Fitting a nanobody to a bacterial immunity protein

A protein surface that mixes hydrocarbon side chains, polar groups and exposed backbone poses a double problem. A binder gains by covering the hydrocarbon, but every polar group it strips of water needs a new hydrogen-bonding partner. Immunity protein 42 of a polymorphic toxin system from Providencia presented such a site, built from strands and loops, and the binder was a nanobody. All structures and outcomes here were computed rather than measured, so every effect on binding is a prediction.

The target sequence was: MSKNESWGNEKFVYGYCDFENYWGEDLSHVVLTHFVSGYFDITKKLLTSKEIYDIPNKAELKKVFTILFERNKIDSYDFWSLKLVTKSGEVYETKEPLRCTISIDDSEFVILGINGDAKTFYIAFSVMIGCNVKLEKVD

The starting nanobody was: EVQLVESGGGLVQPGGSLTLSCAASGFTFSDYNMAWYRQAPGKKRELVAFILNNGVPVYMDSVKGRFTISRDNAKNSVYLQMNSLRAEDTAVYYCAAKTNYSDKISWGQGTLVTVSS

Co-folded model of the target and the binder:
């Protein structure tokens, strides 16, 4: 499914997300969800939900999630949710989707990461300063 | 009213080191994600590294392992330690600030780093 920047569609472009695990332990799996939505039109568009498995502590995995961005728009924002399950069986997740929107100046390459000391999910773009959100333990 | 003032730029030989500093005022520093950007002649401004309001650093691939970003909330300051400098690191370096809740980036005026023999 993934494709590179040669697919540069004016309305939609593929986003290629790396994932870095700084949780402090190995993960059983991670689920990433991404969608596009607006303030005036709250319909969720370009919804992608992907899983990866068996992620060692300190691993930096390249292009492990592929999503779609809407590049040129008004009333268009990117929303992200993440759930992780550690090998020890703990579950952490975003409570609400994080709004963190790619800009028209950003490349299609995105870094996603988690930090266990801060219990944080973070996003980095090539131009815009990224965002972060707390991951909350389930149960 | 956000003010960001960079310092520490200069001329350095390849393989050398340099520390950039950014002094911040006019906002609650601990609420902001802080970043360093650079812009080389003829190129777009690019993100180098950022440090989240909770202290988590994030690095772009081109500088990972060579640069270290840090912050001192007591001094309202962010730093970039640049080691193993290369000619391609030559650029104007900008300090920047943004909260999670805004798409607005506040910018400093920049400090020039030249890596040349």
């Amino acid at each position: 499914m993934s494709k590179n920047e040669s697919w540069g569609n004016e309305k939609f472009v593929y986003g290629y997300c790396d994932f870095e695990n700084y949780w402090g332990e190995d993960l059983s799996h991670v689920v990433l969800t991404h969608f596009v939505s607006g303030y005036f039109d709250i319909t969720k568009k370009l919804l992608t939900s992907k899983e990866i498995y068996d992620i060692p502590n300190k691993a930096e995995l390249k292009k492990v999630f592929t999503i779609l961005f809407e590049r040129n728009k008004i009333d268009s924002y990117d929303f992200w949710s993440l759930k992780l399950v550690t090998k020890s069986g703990e579950v952490y997740e975003t409570k609400e989707p994080l709004r963190c929107t790619i800009s028209i100046d950003d490349s299609e390459f995105v870094i996603l990461g988690i930090n266990g000391d801060a219990k944080t999910f973070y996003i980095a773009f090539s131009v815009m300063i990224g965002c972060n959100v707390k991951l909350e333990k389930v149960d | 009213e956000v003010q960001l003032v960079e310092s520490g730029g200069g001329l350095v030989q390849p393989g050398g080191s340099l520390t950039l500093s950014c002094a911040a005022s006019g906002f609650t520093f601990s609420d902001y994600n802080m970043a360093w950007y650079r812009q080389a002649p003829g190129k777009k401004r690019e993100l180098v590294a950022f440090i989240l309001n909770n202290g988590v650093p994030v690095y772009m691939d081109s500088v990972k392992g060579r640069f270290t970003i840090s912050r001192d909330n007591a001094k309202n300051s962010v730093y970039l330690q640049m080691n193993s400098l290369r000619a391609e690191d030559t650029a104007v370096y900008y300090c920047a600030a943004k909260t999670n809740y805004s798409d607005k980036i506040s910018w400093g005026q920049g400090t020039l780093v030249t890596v040349s023999s």

Residues are numbered sequentially along each chain, not by an antibody scheme. In the starting model, the nanobody's Ala35, Tyr37, Phe50, Lys98 and Ile105 gathered around target Ile129, while its Asn33 and Tyr37 formed hydrogen bonds to the backbone of the same target loop. Of the binding loops, CDR1 to CDR3, the second lay against target Asn115, Thr120, Tyr122 and Asn132, and the third reached target Arg99. Each variant was made from the best design so far, called the working design, and compared with it.

The first variant changed phenylalanine 50 to serine in CDR2 and ranked about the same as the start. The phenyl ring had rested against target Ala124, Ile129 and Gly130, whereas the small, polar serine only grazed Ile129. Losing so much nonpolar contact would normally be costly, and the contacts did not explain the tolerance. Phe50 was retained.

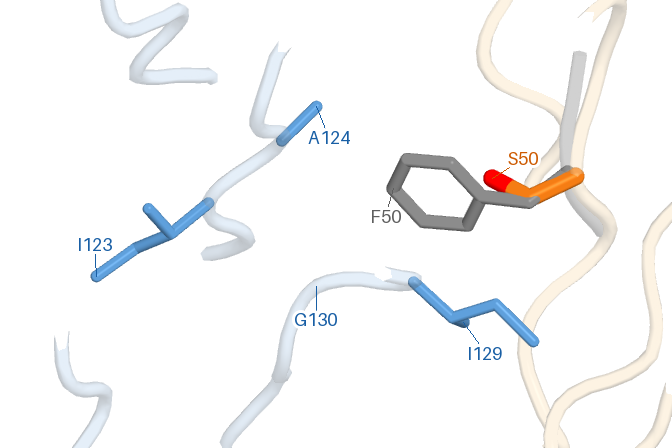
Phenylalanine 50 to serine is shown with the old side chain in gray, the new one in orange, and target Ile123, Ala124, Ile129 and Gly130 in blue. Throughout, dashed lines are the polar contacts of just the one model drawn; the text follows the consensus of the predictions, so the two can differ.

Swapping lysine 98 to isoleucine in CDR3 was predicted to weaken binding greatly. Both side chains lay against target Ile129, but the nanobody's Asn33 lost its hydrogen bond to the backbone of target Gly130, and its Phe50 lost contact with that glycine. Nanobody Tyr101 gained contact with target Leu98, while nanobody Lys64 came near the like charge of target Lys62. Isoleucine branches close to the backbone, and it may have shifted a fit that the slender, flexible lysine allowed. The lysine stayed.

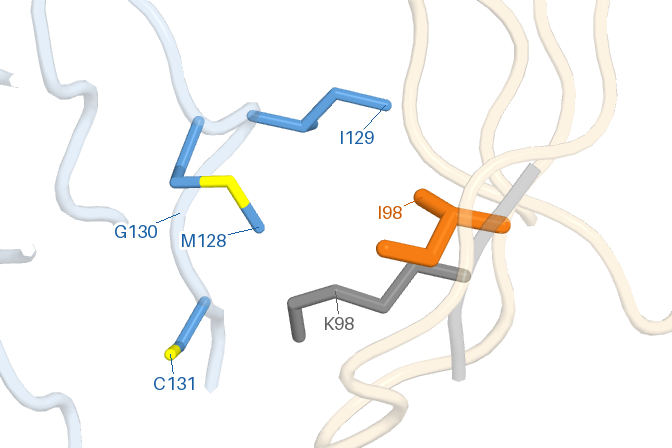
Lysine 98 to isoleucine is shown beside target Met128, Ile129, Gly130 and Cys131.

The next variant combined leucine 52 to histidine and valine 56 to histidine in CDR2 with alanine 96 to glycine in CDR3, and it ranked far worse. Leu52 and Val56 had both leaned on target Tyr122, also reaching target Asn132 and Asn115 respectively, and Ala96 had just brushed target Ile129. The variant could not be placed reliably on the target, so there were no new contacts to read. Polar rings may have been poor substitutes for aliphatic groups beside the tyrosine, but no swap could be blamed individually, and none was kept.

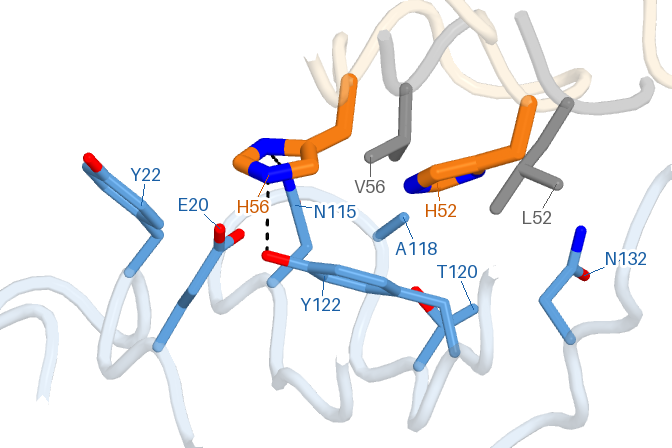
Valine 56 to histidine and leucine 52 to histidine appear with target residues including Asn115, Thr120, Tyr122 and Asn132.

Changing alanine 35 to phenylalanine in CDR1, together with phenylalanine 50 to arginine and valine 58 to tryptophan in CDR2, also gave a far worse ranking. Ala35 and Phe50 had touched target Ile129, and Val58 had touched target Tyr122. No trustworthy complex emerged after the swaps. Each added size and one placed a charge by a nonpolar patch, so crowding and the cost of burying charge were both plausible causes. The starting sequence remained the working design.

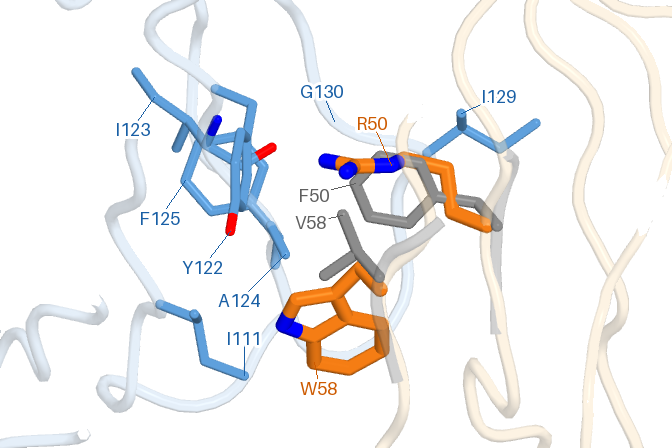
Phenylalanine 50 to arginine and valine 58 to tryptophan are overlaid on the earlier design's pose, near target Tyr122, Ala124, Phe125 and Ile129.

A swap of aspartate 103 to leucine in CDR3 ranked better. Aspartate had formed a salt bridge with target Arg99, whereas leucine made only glancing contact with target Met128. In the nanobody framework, Lys64 gained packing against target Glu60, and Leu47 lost a backbone hydrogen bond to target Ser126. Exposed salt bridges often contribute little because water competes for both charges, but these contacts did not clearly account for an improvement. Leu103 entered the working design.

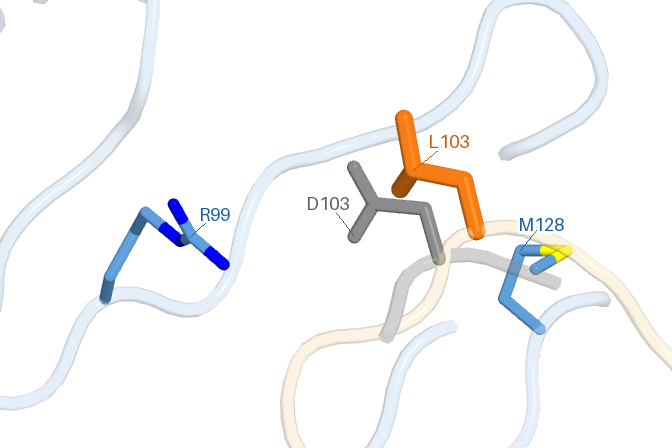
Aspartate 103 to leucine is shown with target Arg99 and Met128.

On that background, leucine 52 to histidine alone was predicted to weaken binding sharply. Histidine kept the leucine's contacts with target Tyr122 and Asn132 and even added a hydrogen bond to Asn132, while nanobody Lys98 lost contact with target Met128. A polar ring must shed water to enter an interface, and the new bond perhaps failed to repay that cost. An added hydrogen bond was thus no guarantee of a better design, and Leu52 stayed.

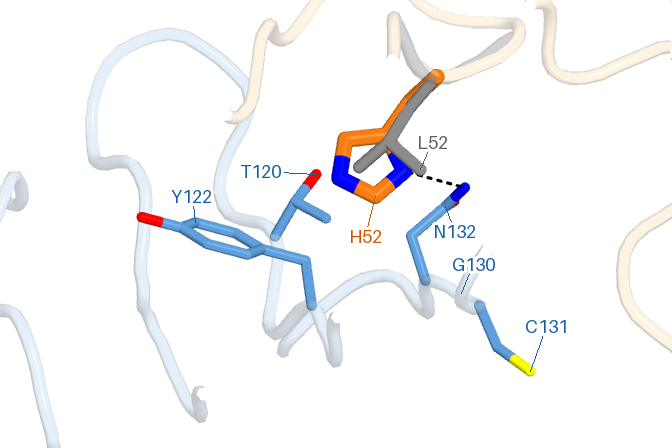
Leucine 52 to histidine is shown among target Thr120, Tyr122, Gly130, Cys131 and Asn132.

A variant carrying asparagine 54 to aspartate and proline 57 to alanine in CDR2, with tyrosine 101 to glutamine in CDR3, was predicted to strengthen binding. Asn54 had hydrogen-bonded to target Thr120. Asp54 kept that partner, added bonds to target Asn115 and Asn132, and touched target Ala118, as might be expected of a carboxylate among hydroxyl and amide donors. Tyr101 had rested on target Leu98 and Arg99, whereas Gln101 hydrogen-bonded to Arg99 through both backbone and side chain. Position 57 made no consistent target contact in either form.

The neighbors adjusted too. Nanobody Leu52 gained contact with target Gly130 and Cys131, and nanobody Val58 moved from target Tyr122 to Ala124. In the framework, Tyr37 lost its packing against target Val127, and Asp61 its salt bridge to target Lys62. The richer hydrogen bonding offered a reasonable explanation, although the gain could not be assigned to any one swap. All three were carried forward.

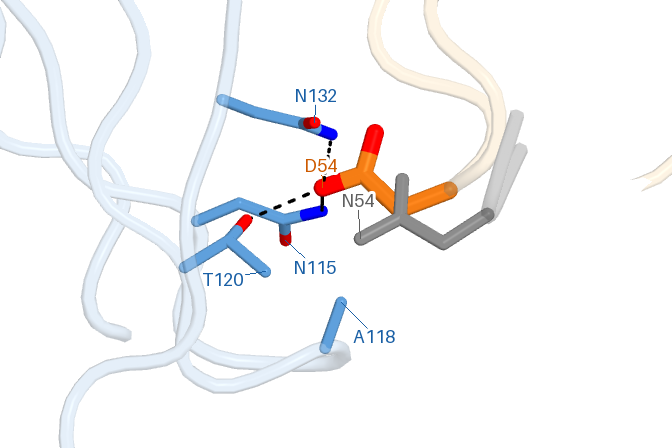
Asparagine 54 to aspartate is shown with target Asn115, Ala118, Thr120 and Asn132.

Changing alanine 96 to tyrosine ranked far worse than this new working design. The alanine methyl group, at the base of CDR3, had lightly touched target Ile129, and with tyrosine there was no dependable bound arrangement. A light contact need not mean spare room, and the large ring probably could not be accommodated. Alanine was kept.

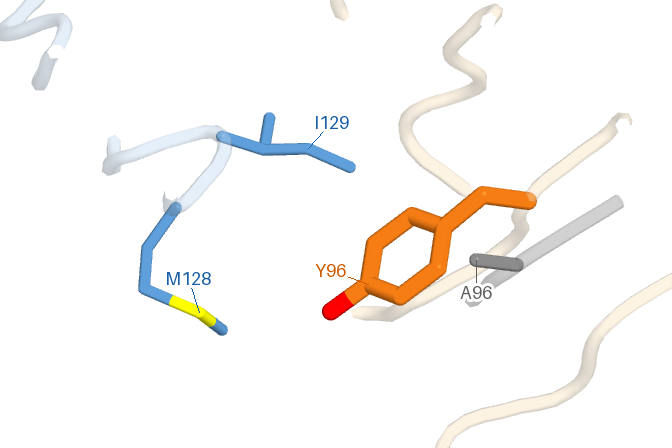
Alanine 96 to tyrosine appears beside target Met128 and Ile129.

Together, aspartate 54 to glycine, lysine 98 to histidine and leucine 103 to phenylalanine were predicted to weaken binding severely. In the working design, Asp54 bonded to target Asn115, Thr120 and Asn132, Lys98 lay along target Met128 and Ile129, and Leu103 now rested on target Tyr77. The modeling gave no credible placement for the variant. Glycine removed the carboxylate and the other swaps put rigid rings into CDR3, so any of them might have contributed. The variant was set aside.

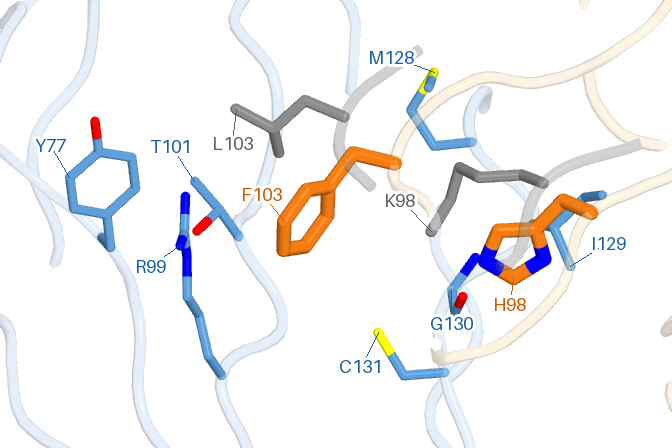
Lysine 98 to histidine and leucine 103 to phenylalanine are shown with target residues including Tyr77, Arg99, Met128 and Ile129.

Swapping glutamine 101 to histidine left the ranking essentially unchanged. The backbone hydrogen bond to target Arg99 survived, but the side-chain bond disappeared, as did the bond from nanobody Asp54 to target Asn115. This suggested that neither lost bond was essential, and a contact made through the backbone can often outlast a change of side chain. Gln101 remained.

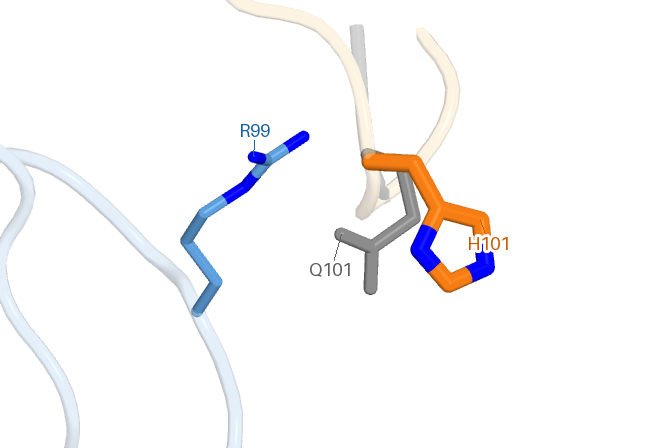
Glutamine 101 to histidine is shown next to target Arg99.

A variant with leucine 52 to lysine, asparagine 53 to glutamine and alanine 96 to serine ranked far worse. Leu52 had nestled against target Tyr122, Gly130, Cys131 and Asn132, Asn53 had hydrogen-bonded to that same asparagine, and Ala96 had sat at the edge of target Ile129. No reliable complex was obtained. A charge at the closely surrounded position 52 was a likely liability, in keeping with the histidine result, but the longer amide and the new hydroxyl could also have mattered. None was adopted.

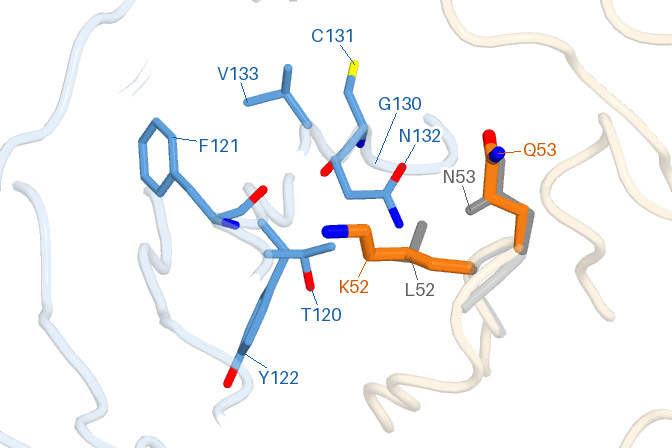
Leucine 52 to lysine and asparagine 53 to glutamine are superimposed on the earlier design's pose, near target Tyr122, Gly130, Cys131 and Asn132.

The single swap of alanine 35 to valine brought a large predicted weakening of binding. Alanine had sat directly against target Ile129, and the valine variant found no convincing position on the target. Valine is more hydrophobic and only two carbons larger, so the result pointed to a very tight space. The working design was unchanged.

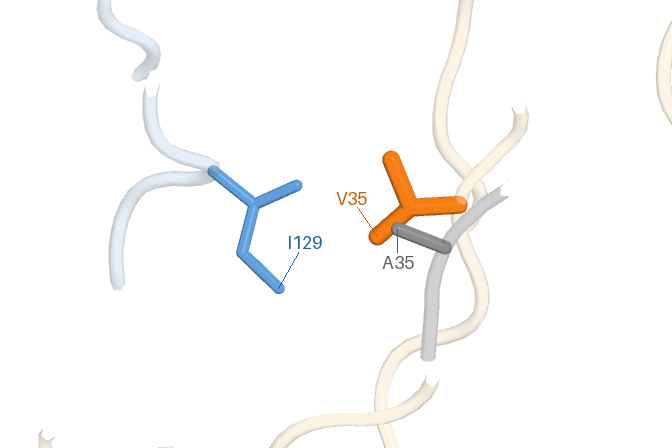
Alanine 35 to valine is shown with target Ile129.

At the same position, alanine 35 to phenylalanine on its own also ranked far worse and was discarded. The methyl contact with target Ile129 again gave way to a complex too uncertain to interpret, consistent with a limit on size. This swap could therefore have been enough to spoil the earlier triple variant that contained it, although that did not clear its companions.

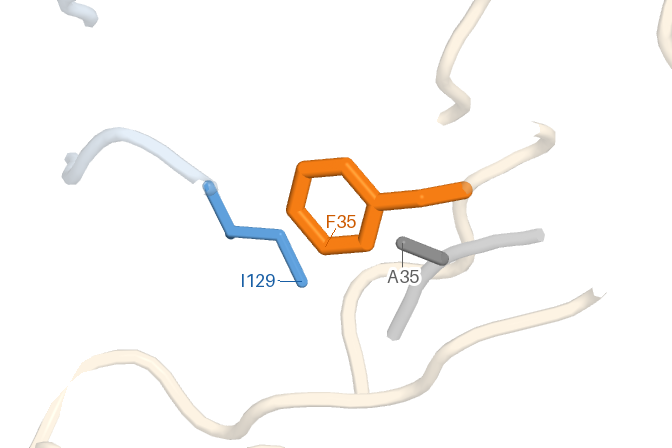
Alanine 35 to phenylalanine is shown with target Ile129.

Changing asparagine 53 to aspartate in CDR2 ranked worse. Either residue hydrogen-bonded to target Asn132, but in the variant, nanobody Leu52 lost contact with target Gly130 and nanobody Asp54 lost its bond to target Asn115. Because the swap preserved shape while adding a negative charge next to Asp54, repulsion within the loop was a possible cause. Asn53 was retained.

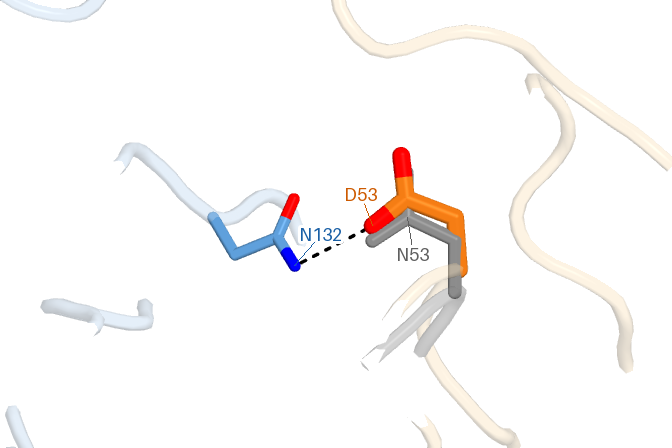
Asparagine 53 to aspartate appears beside target Asn132.

A swap of alanine 96 to valine was predicted to weaken binding greatly. Where alanine had skimmed target Ile129, valine yielded no well-defined complex, and it was not kept. With tyrosine and valine each failing alone, added bulk seemed the likely difficulty. Glycine and serine had appeared only alongside other swaps, so their own effects remained unknown.

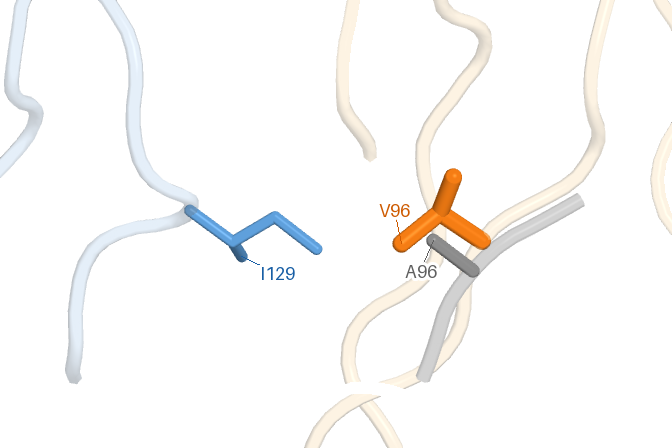
Alanine 96 to valine is shown near target Ile129.

Changing leucine 103 to aspartate, which restored the starting residue, ranked better and was adopted. Leucine had rested on target Tyr77, whereas aspartate made only faint contact with target Tyr77, Arg99 and Met128, and the original salt bridge did not return. These contacts did not explain the gain. Since opposite swaps had each ranked better in their turn, the preference at position 103 may have depended on the intervening changes at positions 54, 57 and 101.

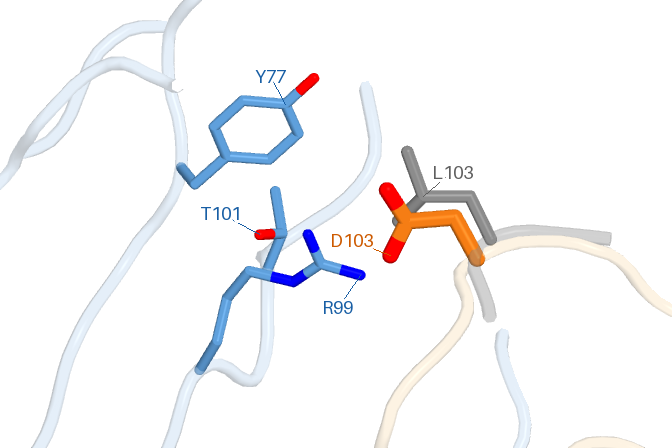
Leucine 103 to aspartate is shown with target Tyr77, Arg99 and Thr101.

This variant was the best design overall, and its sequence was: EVQLVESGGGLVQPGGSLTLSCAASGFTFSDYNMAWYRQAPGKKRELVAFILNDGVAVYMDSVKGRFTISRDNAKNSVYLQMNSLRAEDTAVYYCAAKTNQSDKISWGQGTLVTVSS

It ranked far better than the start, and its interface was predicted with confidence. The net changes were asparagine 54 to aspartate, proline 57 to alanine and tyrosine 101 to glutamine.

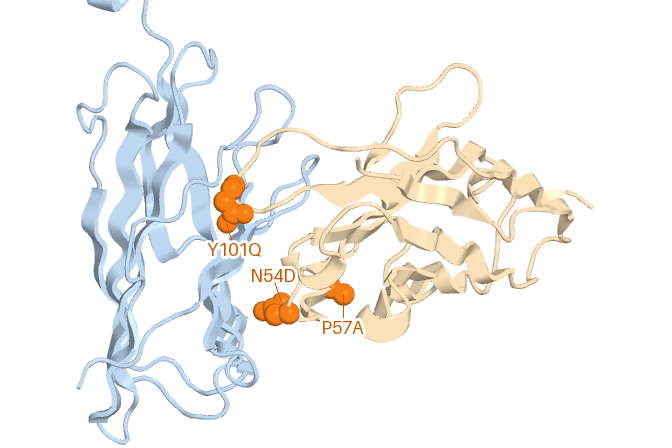
The whole final complex is shown with the target in pale blue, the nanobody in pale orange, and the side chains that differ from the start as orange spheres.

Taken together, the predictions favored a close fit around target Ile129, with the nanobody's Asn33 and Tyr37 bonding to the nearby target backbone. That fit called for small alanines at nanobody positions 35 and 96 and for lysine rather than isoleucine at 98. Against target Tyr122 and Asn132, the predictions preferred an aliphatic leucine at nanobody position 52 and a neutral amide at 53. The best design also set Asp54 among target Asn115, Thr120 and Asn132 and bonded the backbone of Gln101 to target Arg99, features that arrived together with Ala57. Nanobody positions 50 and 101 each tolerated a different side chain, and 103 showed no fixed preference. The changes to avoid, by these predictions, were added bulk at 35 or 96, a branched replacement at 98, a polar ring at 52 and a second negative charge beside Asp54.